A nanobody against an actinomycete integrase

The starting design was a nanobody of 113 residues, modelled with its CDR2, CDR3 and part of its framework lying across the helices and loops of an integrase from Actinomycetes.

Target sequence: MASYYRRKNGQPVLPRWQHPALTATDPVLRAAARHAQELDQAHDWNPSTTRCVLDGLIMVLTGLPAGERVPLSEVRARPHRWVSRPRLVEVLTDLDLLHDDSIPAIRSWVDHVTSHLTPGFINPVRQWLLVLLDGDTRSRPRSASSIHVYFSCVRPFLDDWVARYDHLREVTRSDIGAALGPLSGSRRATTTNAMRSLYRHQIHRRRRAPARRRTRPGTQPRSRLKSSRNPPEKGTGA

Starting nanobody: DVQLVESGGGLVQPGGSLRLSCAASESISSIKAMAWYRQGPGEQRELVAVIITGGSIEYADSVKGRFTISRDNAKNMVYLLMSNLRPEDTAVYYCNRLNSTPWGQGTQVTVSS

A model of the two together, with the target as the first chain:
Amino acid sequence: MASYYRRKNGQPVLPRWQHPALTATDPVLRAAARHAQELDQAHDWNPSTTRCVLDGLIMVLTGLPAGERVPLSEVRARPHRWVSRPRLVEVLTDLDLLHDDSIPAIRSWVDHVTSHLTPGFINPVRQWLLVLLDGDTRSRPRSASSIHVYFSCVRPFLDDWVARYDHLREVTRSDIGAALGPLSGSRRATTTNAMRSLYRHQIHRRRRAPARRRTRPGTQPRSRLKSSRNPPEKGTGA
Amino acid sequence: DVQLVESGGGLVQPGGSLRLSCAASESISSIKAMAWYRQGPGEQRELVAVIITGGSIEYADSVKGRFTISRDNAKNMVYLLMSNLRPEDTAVYYCNRLNSTPWGQGTQVTVSS
Repeated sequence: MASYYRRKNGQPVLPRWQHPALTATDPVLRAAARHAQELDQAHDWNPSTTRCVLDGLIMVLTGLPAGERVPLSEVRARPHRWVSRPRLVEVLTDLDLLHDDSIPAIRSWVDHVTSHLTPGFINPVRQWLLVLLDGDTRSRPRSASSIHVYFSCVRPFLDDWVARYDHLREVTRSDIGAALGPLSGSRRATTTNAMRSLYRHQIHRRRRAPARRRTRPGTQPRSRLKSSRNPPEKGTGA
Repeated sequence: DVQLVESGGGLVQPGGSLRLSCAASESISSIKAMAWYRQGPGEQRELVAVIITGGSIEYADSVKGRFTISRDNAKNMVYLLMSNLRPEDTAVYYCNRLNSTPWGQGTQVTVSS
């Protein structure tokens, strides 16, 4: 037997039941619930999607003080059975009720982890991580978790290099090869990708005027031409 | 950032009326939800009314039927018409986007005989 929808007093009735968010005493919650209903009507959501969004609005808006917004991290921390997180985020964003706290958190993390490096490494590594976050003309933005993994893979070698060099520019293909040599498996593959990313960033910066160096032996900035030439393989696994 | 300046408050007797105005420094036509809040002595700030582009309006239960929110996007204005005022409506009234900061100075409404 097919179900059907009814209207009551000219108002649409949600599929199969009336949702308490639409009659809540909190006017912010009622406004958000009605907006969700309007989006449902405009985009023809499944009835279960609409119910999940309205349930989510109750969960995140109940007790929210005036002038406060729902942090995106709280929406993401809710149990995974919230199958309609994108729709919930859409409603909250449309009404200025959402605070995206993920971007400030990753930027604060970038500042924190780079502050422990020596001066010649702080800026180049920070800029590398910000390019991973924001993207540039050659790369798309990466997730916070990908950025954490990339830094984690490179961090032990940065710690070694700051003891030996004054600036990140002094790190050579040979240094990178030495770092990768003892590694194997997926750790080597991920570290290789992170190192390639860092080295490309470093070479791009070198296209400006030559920097003065204080390094120990064996390296010169290569100004010839080929920043695009790859080293022989240690594998690019990824 | 849009700056919002509230005006129109004052002292009024119970049962009286006031019209609050909110002037925006920039266009508000792209702002989906505009709202009035109030904060009484020793109380938390509370939403009084919200108006959403497209026509949805919601009121706090305590003011429903007595207060009317409206917006004029062409003049960059949001209004709150308050009728049948009661002593418990005494508060500083603030205009803002829904649940946003910072808050303006607000406009004082005092309902007293």

Residues are numbered sequentially along each chain, not by an antibody scheme. All structures and effects on binding described here were computed, and none was measured.

In CDR2, the nanobody's E58 lay against the target helix at P27, R30 and A31 and formed salt bridges with R30 and R34. Nearby, nanobody I52 touched target A31 and L95, while K32 of CDR1 rested on target H35 and D94. CDR3 met the target loops around G67 to R69 and L97. From the framework, Y37 touched target A66, and L47 covered target P27 and V28. This design was the initial baseline, the running best on which each new design was built and against which it was compared.

The first substitution was L98I in CDR3, where the leucine had rested on target L97. It was predicted to destabilize the complex. The isoleucine kept that contact and also reached target V28, so the contacts do not explain the result. Branching so close to the backbone may suit the loop less well.

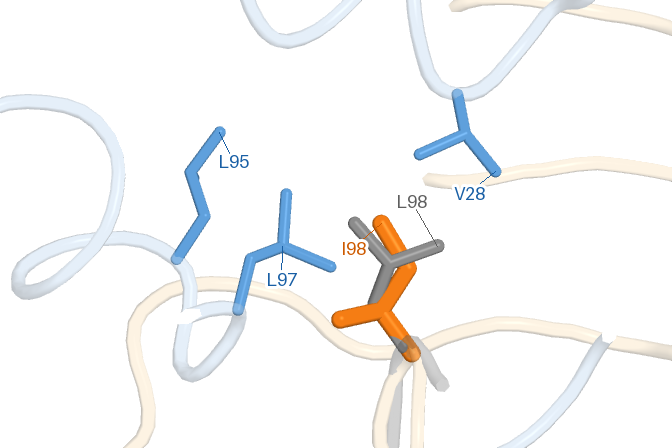
L98I beside target V28, L95 and L97, with the old side chain gray, the new one orange and the target's residues blue. Each close-up shows one of several predicted models, with close polar atoms joined by dashes; only those that persist from model to model count as bonds in the text.

The next design combined I52L, Y59W, R97H and N99K. Nanobody I52 had touched target A31 and L95, and Y59 had a backbone hydrogen bond to target R30. In CDR3, R97 sat near the like charge of target R69, and N99 lay on target G67 and L97, bonding to the backbone of E68. The set was predicted to destabilize the complex. The leucine shifted to target H35, the tryptophan kept the backbone bond, and the histidine only grazed target D96. The lysine lost the bond to E68 and lay against target D96 and R69, so one possible repulsion from R69 had been exchanged for another.

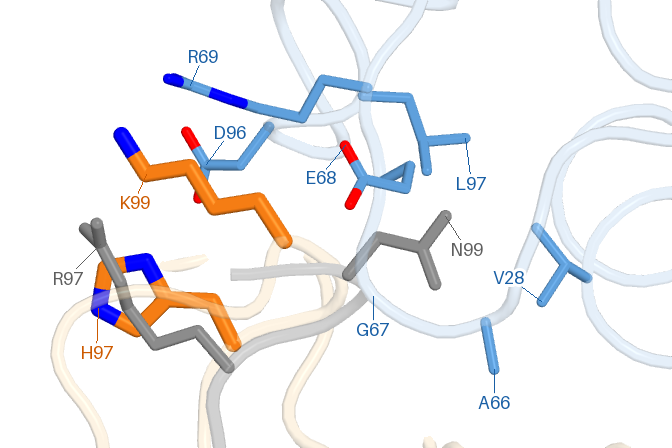
N99K and R97H among target residues including G67, E68, R69, D96 and L97.

E58D, Y59R, N99D and S100D came together. They replaced the glutamate bridging target R30 and R34, the tyrosine bonded to R30, the asparagine on the G67 loop, and a serine hydrogen-bonded to target R69. This was predicted to destabilize the complex severely, and no reliable pose emerged. Aspartate keeps glutamate's charge but may be too short to reach both arginines, although any of the substitutions could have contributed.

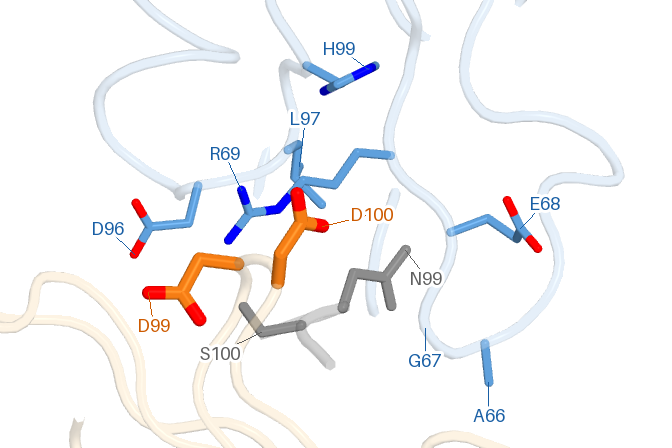
N99D and S100D, laid onto the earlier design's pose, near target G67, E68, R69 and D96.

Another design carried I52L, R97G, L98I and T101I. The old residues had been, respectively, against target A31 and L95, near R69, on L97 and just brushing G67. The predicted effect was destabilizing. Nanobody L52 moved to target R34, H35 and E38, I98 touched target L95 and L97, and positions 97 and 101 made no lasting contact. The framework also lost its hold on target A66 and V28, which suggests a less favorable seating of the whole nanobody.

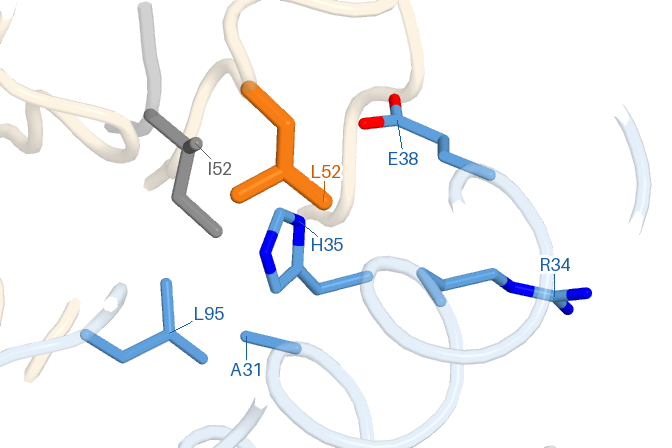
I52L with target A31, R34, H35, E38 and L95.

Y59W was then paired with T101S, changing the tyrosine whose backbone bonded to target R30 and the threonine that skimmed target G67. Predicted stability was essentially unchanged, and the baseline stayed. The tryptophan made the same bond, as expected of a main-chain interaction, and the serine had no persistent partner.

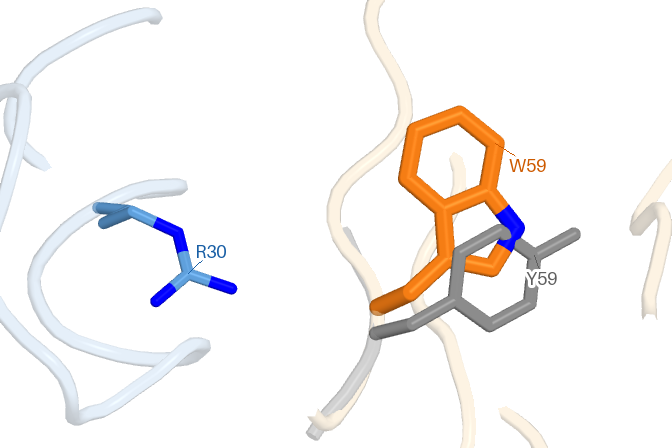
Y59W next to target R30.

N99S, on its own, shortened the CDR3 asparagine that had lain on target G67 and L97 and bonded to the backbone of E68. It was predicted to stabilize the complex and became the baseline. The serine hydrogen-bonded to target R69. Its neighbors gained as well, with nanobody L98 reaching target V28 and S100 pairing backbone to backbone with target G67. In this setting, the smaller polar residue probably let the loop settle more snugly.

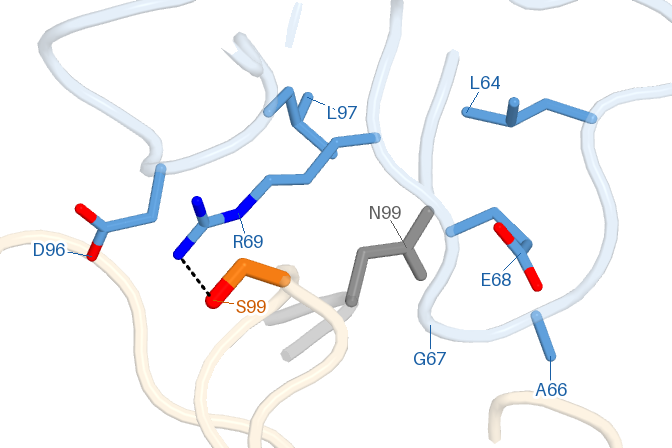
N99S among target residues including G67, E68, R69, D96 and L97.

In CDR2, G55N and E58P replaced a glycine with no regular contact and the glutamate lying on target P27, R30 and A31. The pair was predicted to destabilize the complex strongly, leaving no dependable pose. Proline cannot form the salt bridges to target R30 and R34 and may distort the strand, though the asparagine's share is unknown.

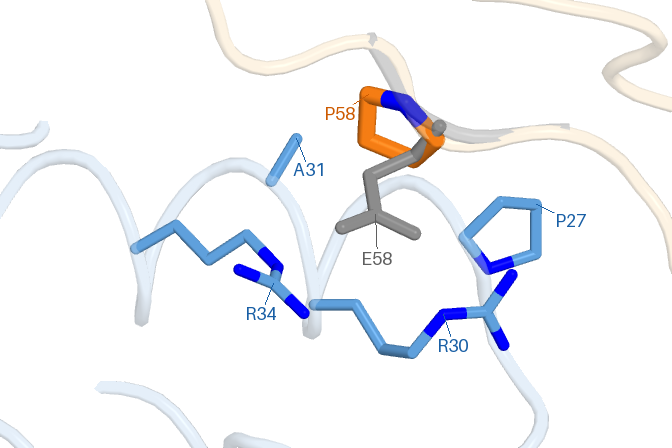
E58P, laid onto the earlier design's pose, with target P27, R30, A31 and R34.

S100W put a large ring on the CDR3 residue whose backbone bonded to target G67. The substitution was predicted to destabilize the complex. That bond survived, but the tryptophan added no contact, and nanobody L98 came away from target V28. The bulk may have nudged the loop out of place.

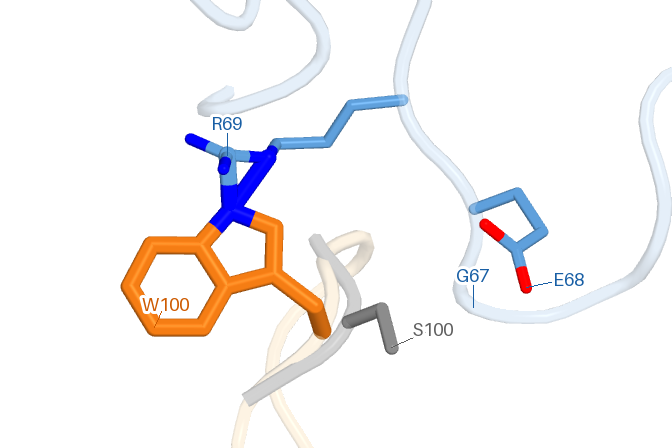
S100W beside target G67, E68 and R69.

I31K and A33M in CDR1 were combined with S99I and T101D in CDR3. The CDR1 residues had only grazed target D96 and L95, respectively, S99 had bonded to target R69, and T101 had no stable partner. A large destabilization was predicted, with no trustworthy pose. Isoleucine lacks the serine's hydroxyl and methionine might crowd target L95, but the causes cannot be separated.

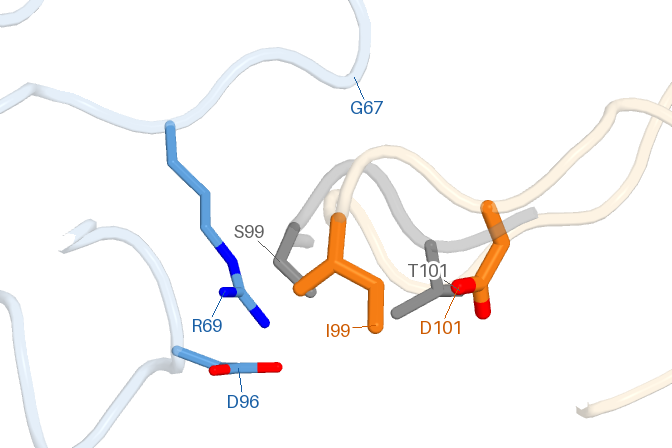
S99I and T101D near target G67, R69 and D96.

K32H changed the CDR1 lysine that rested on target H35 and D94 and, in this baseline, formed a salt bridge with D94. The histidine was predicted to destabilize the complex. It touched the same residues without the salt bridge, as would be expected of a shorter, mostly neutral side chain. Elsewhere, despite some new hydrogen bonding, nanobody L98 left target V28 and nanobody R97 approached the like charge of target R69.

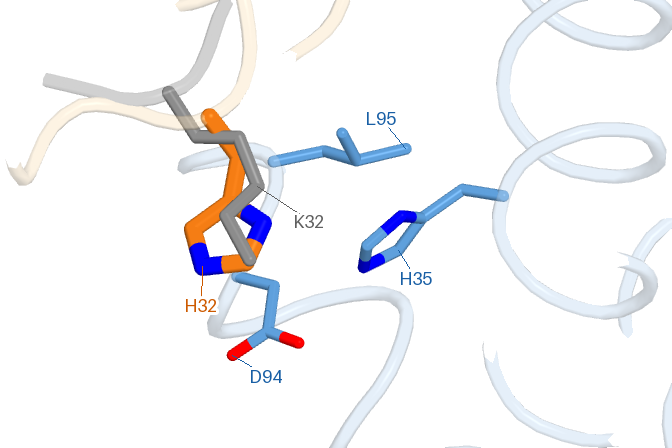
K32H with target H35, D94 and L95.

K32F followed, together with G55L, S56G and S100G. Besides the lysine paired with target D94, these replaced the uninvolved G55, a serine brushing target R34 and E38, and the serine bonded through its backbone to target G67. The design was predicted to destabilize the complex greatly. The phenylalanine lay on target H35, D94 and L95, while the leucine touched target H35 and E38 and made a backbone bond to R34. Nanobody G56 still skimmed R34, and G100 kept its bond. The added packing apparently did not make up for what was lost, which again included the D94 salt bridge and the contact of nanobody L98 with target V28.

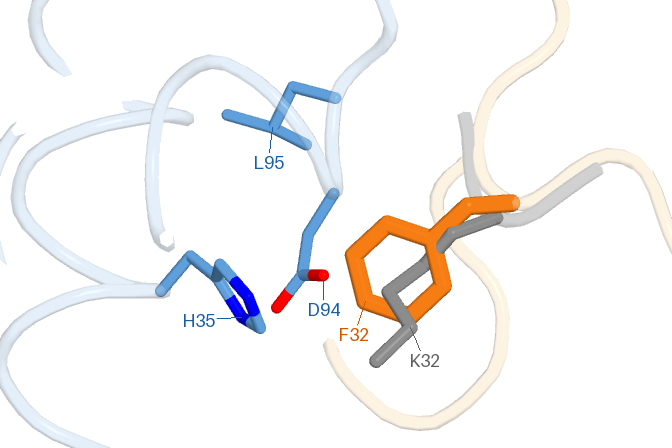
K32F with target H35, D94 and L95.

I52V, G55K, S56N and T101P were tried as a group. Nanobody I52 had been on target A31 and L95, S56 had grazed target R34 and E38, and G55 and T101 had no consistent contacts. The group was predicted to stabilize the complex, and all four were carried into the new baseline. The valine kept target L95 but gave up A31, whose backbone now bonded to the asparagine. The asparagine also lay against target R34, the lysine made a backbone bond to R34, and the proline brushed target G67. A smaller residue at 52 may have let CDR2 approach the helix, though no substitution can be credited alone.

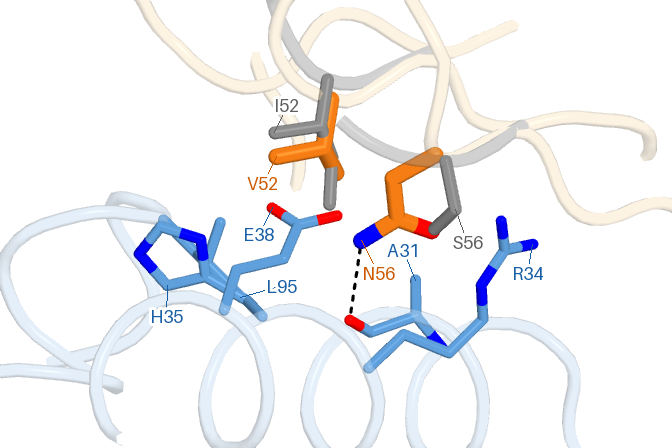
S56N and I52V with target A31, R34, H35, E38 and L95.

N56I and S100G then replaced that asparagine, on target A31 and R34, and a serine now only skimming target G67 and R69. Together they were predicted to stabilize the complex further, and this design became the baseline. The isoleucine gave up the hydrogen bond but spread across target A31, R34, H35 and E38, whose side chains offer nonpolar surface even where their tips are charged. The glycine restored the backbone bond to target G67. Nanobody R97, L98 and S99 gained contacts with target D96, L95 and R69, respectively. Better helix packing and a more pliable CDR3 may both have helped.

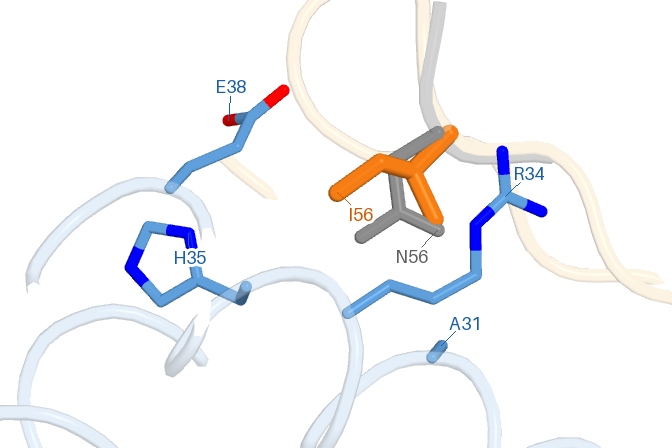
N56I with target A31, R34, H35 and E38.

S99N returned the original residue to a position where serine now lay on target R69 and hydrogen-bonded to it and to the backbone of D96. This was predicted to be about neutral, so serine was retained. The asparagine touched R69 and D96 without those bonds, and some neighboring packing was lost. The contacts do not explain the tie, but serine's earlier advantage seems to have depended on its surroundings.

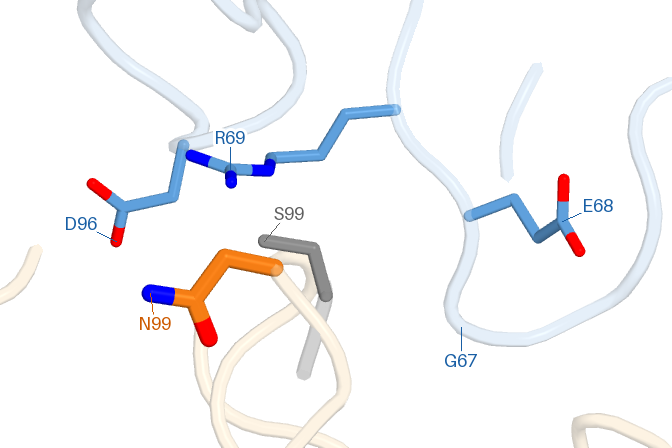
S99N near target G67, E68, R69 and D96.

E58F and S99T altered the glutamate paired with target R30 and R34 and the serine bonded to target R69 and D96. The prediction was a marked destabilization, without a credible pose. Threonine keeps a hydroxyl whereas phenylalanine removes the charge, making position 58 the likelier cause.

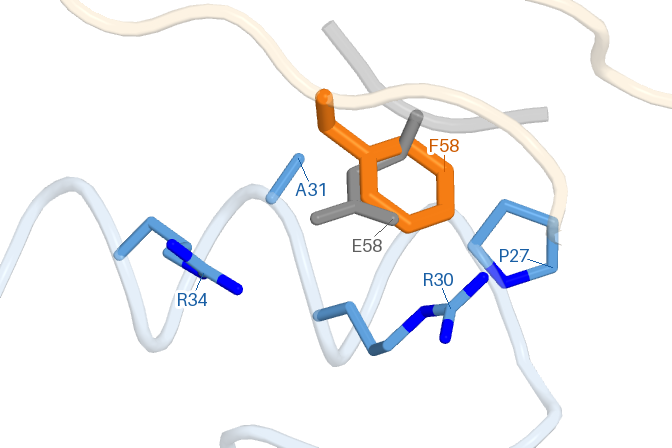
E58F with target P27, R30, A31 and R34.

V52P, E58G, L98I and S99R were introduced together. The valine had touched target L95, the glutamate R30 and R34, the leucine V28, L95 and L97, and the serine R69 and D96. They were predicted to destabilize the complex heavily, and the nanobody could not be placed with confidence. Losing the glutamate's salt bridges and putting an arginine near target R69 are both plausible reasons.

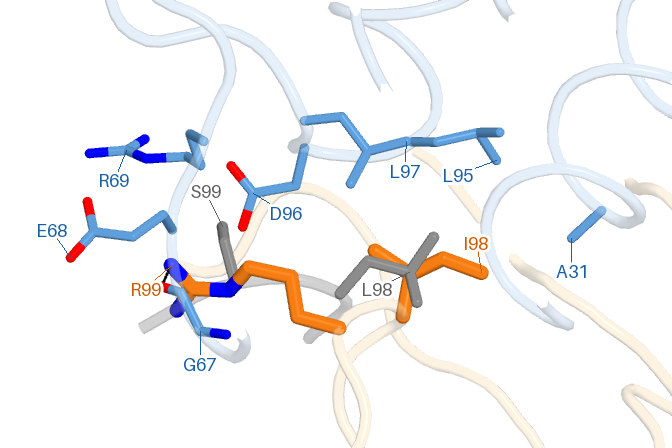
L98I and S99R among target residues including R69, L95, D96 and L97.

I57V trimmed a CDR2 residue that bonded to target R34 through its backbone. It was predicted to leave stability about the same, and the baseline was kept. The valine preserved that bond, consistent with the side chain mattering little, although nanobody S99 lost its bond to target R69.

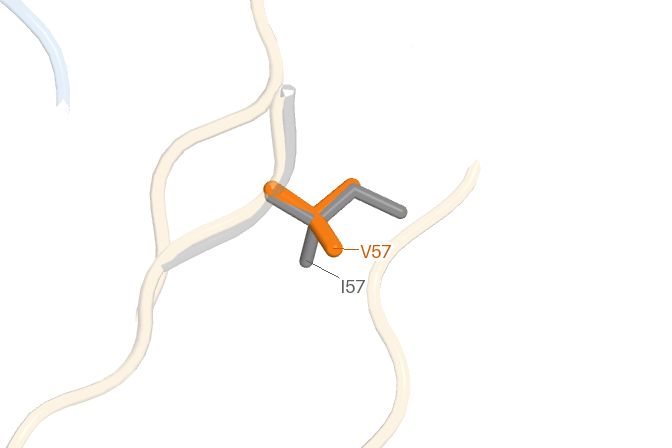
I57V, with no target residue close enough to be drawn.

The best design overall was therefore the one that introduced N56I and S100G. Relative to the start it carried I52V, G55K, S56I, N99S, S100G and T101P, and it was predicted to form a far more stable complex, with a confidently modelled interface.

Final nanobody: DVQLVESGGGLVQPGGSLRLSCAASESISSIKAMAWYRQGPGEQRELVAVIVTGKIIEYADSVKGRFTISRDNAKNMVYLLMSNLRPEDTAVYYCNRLSGPPWGQGTQVTVSS

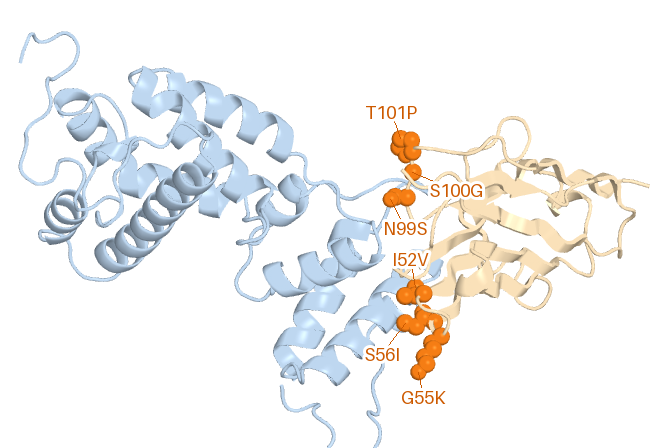
The final complex, with the target pale blue, the nanobody pale orange and the side chains that differ from the start as orange spheres.

Against this target, the predictions favor glutamate at nanobody position 58, facing target R30 and R34. Every design that replaced it lost a reliable pose, though each had other substitutions too. Along the same helix they favor isoleucine at 56, with valine at 52 on target L95. Both arrived in combinations, as did K55 and P101, whose own contributions are unknown. Leucine at 52 appeared only in designs predicted to be less stable. Positions 57 and 59 bond through the backbone and tolerated similar side chains. At 32, near target D94, lysine was preferred to histidine, although its salt bridge was absent from the final model.

In CDR3, the predictions favor leucine over isoleucine at 98, in the nonpolar patch of target V28, L95 and L97, with nanobody R97 ending up paired with target D96. They favor a small, neutral polar residue at 99 beside target R69, and a small residue at 100 whose backbone can meet target G67. Bulk at 100 is best avoided, and probably charge at 99, though that was only tried in combinations.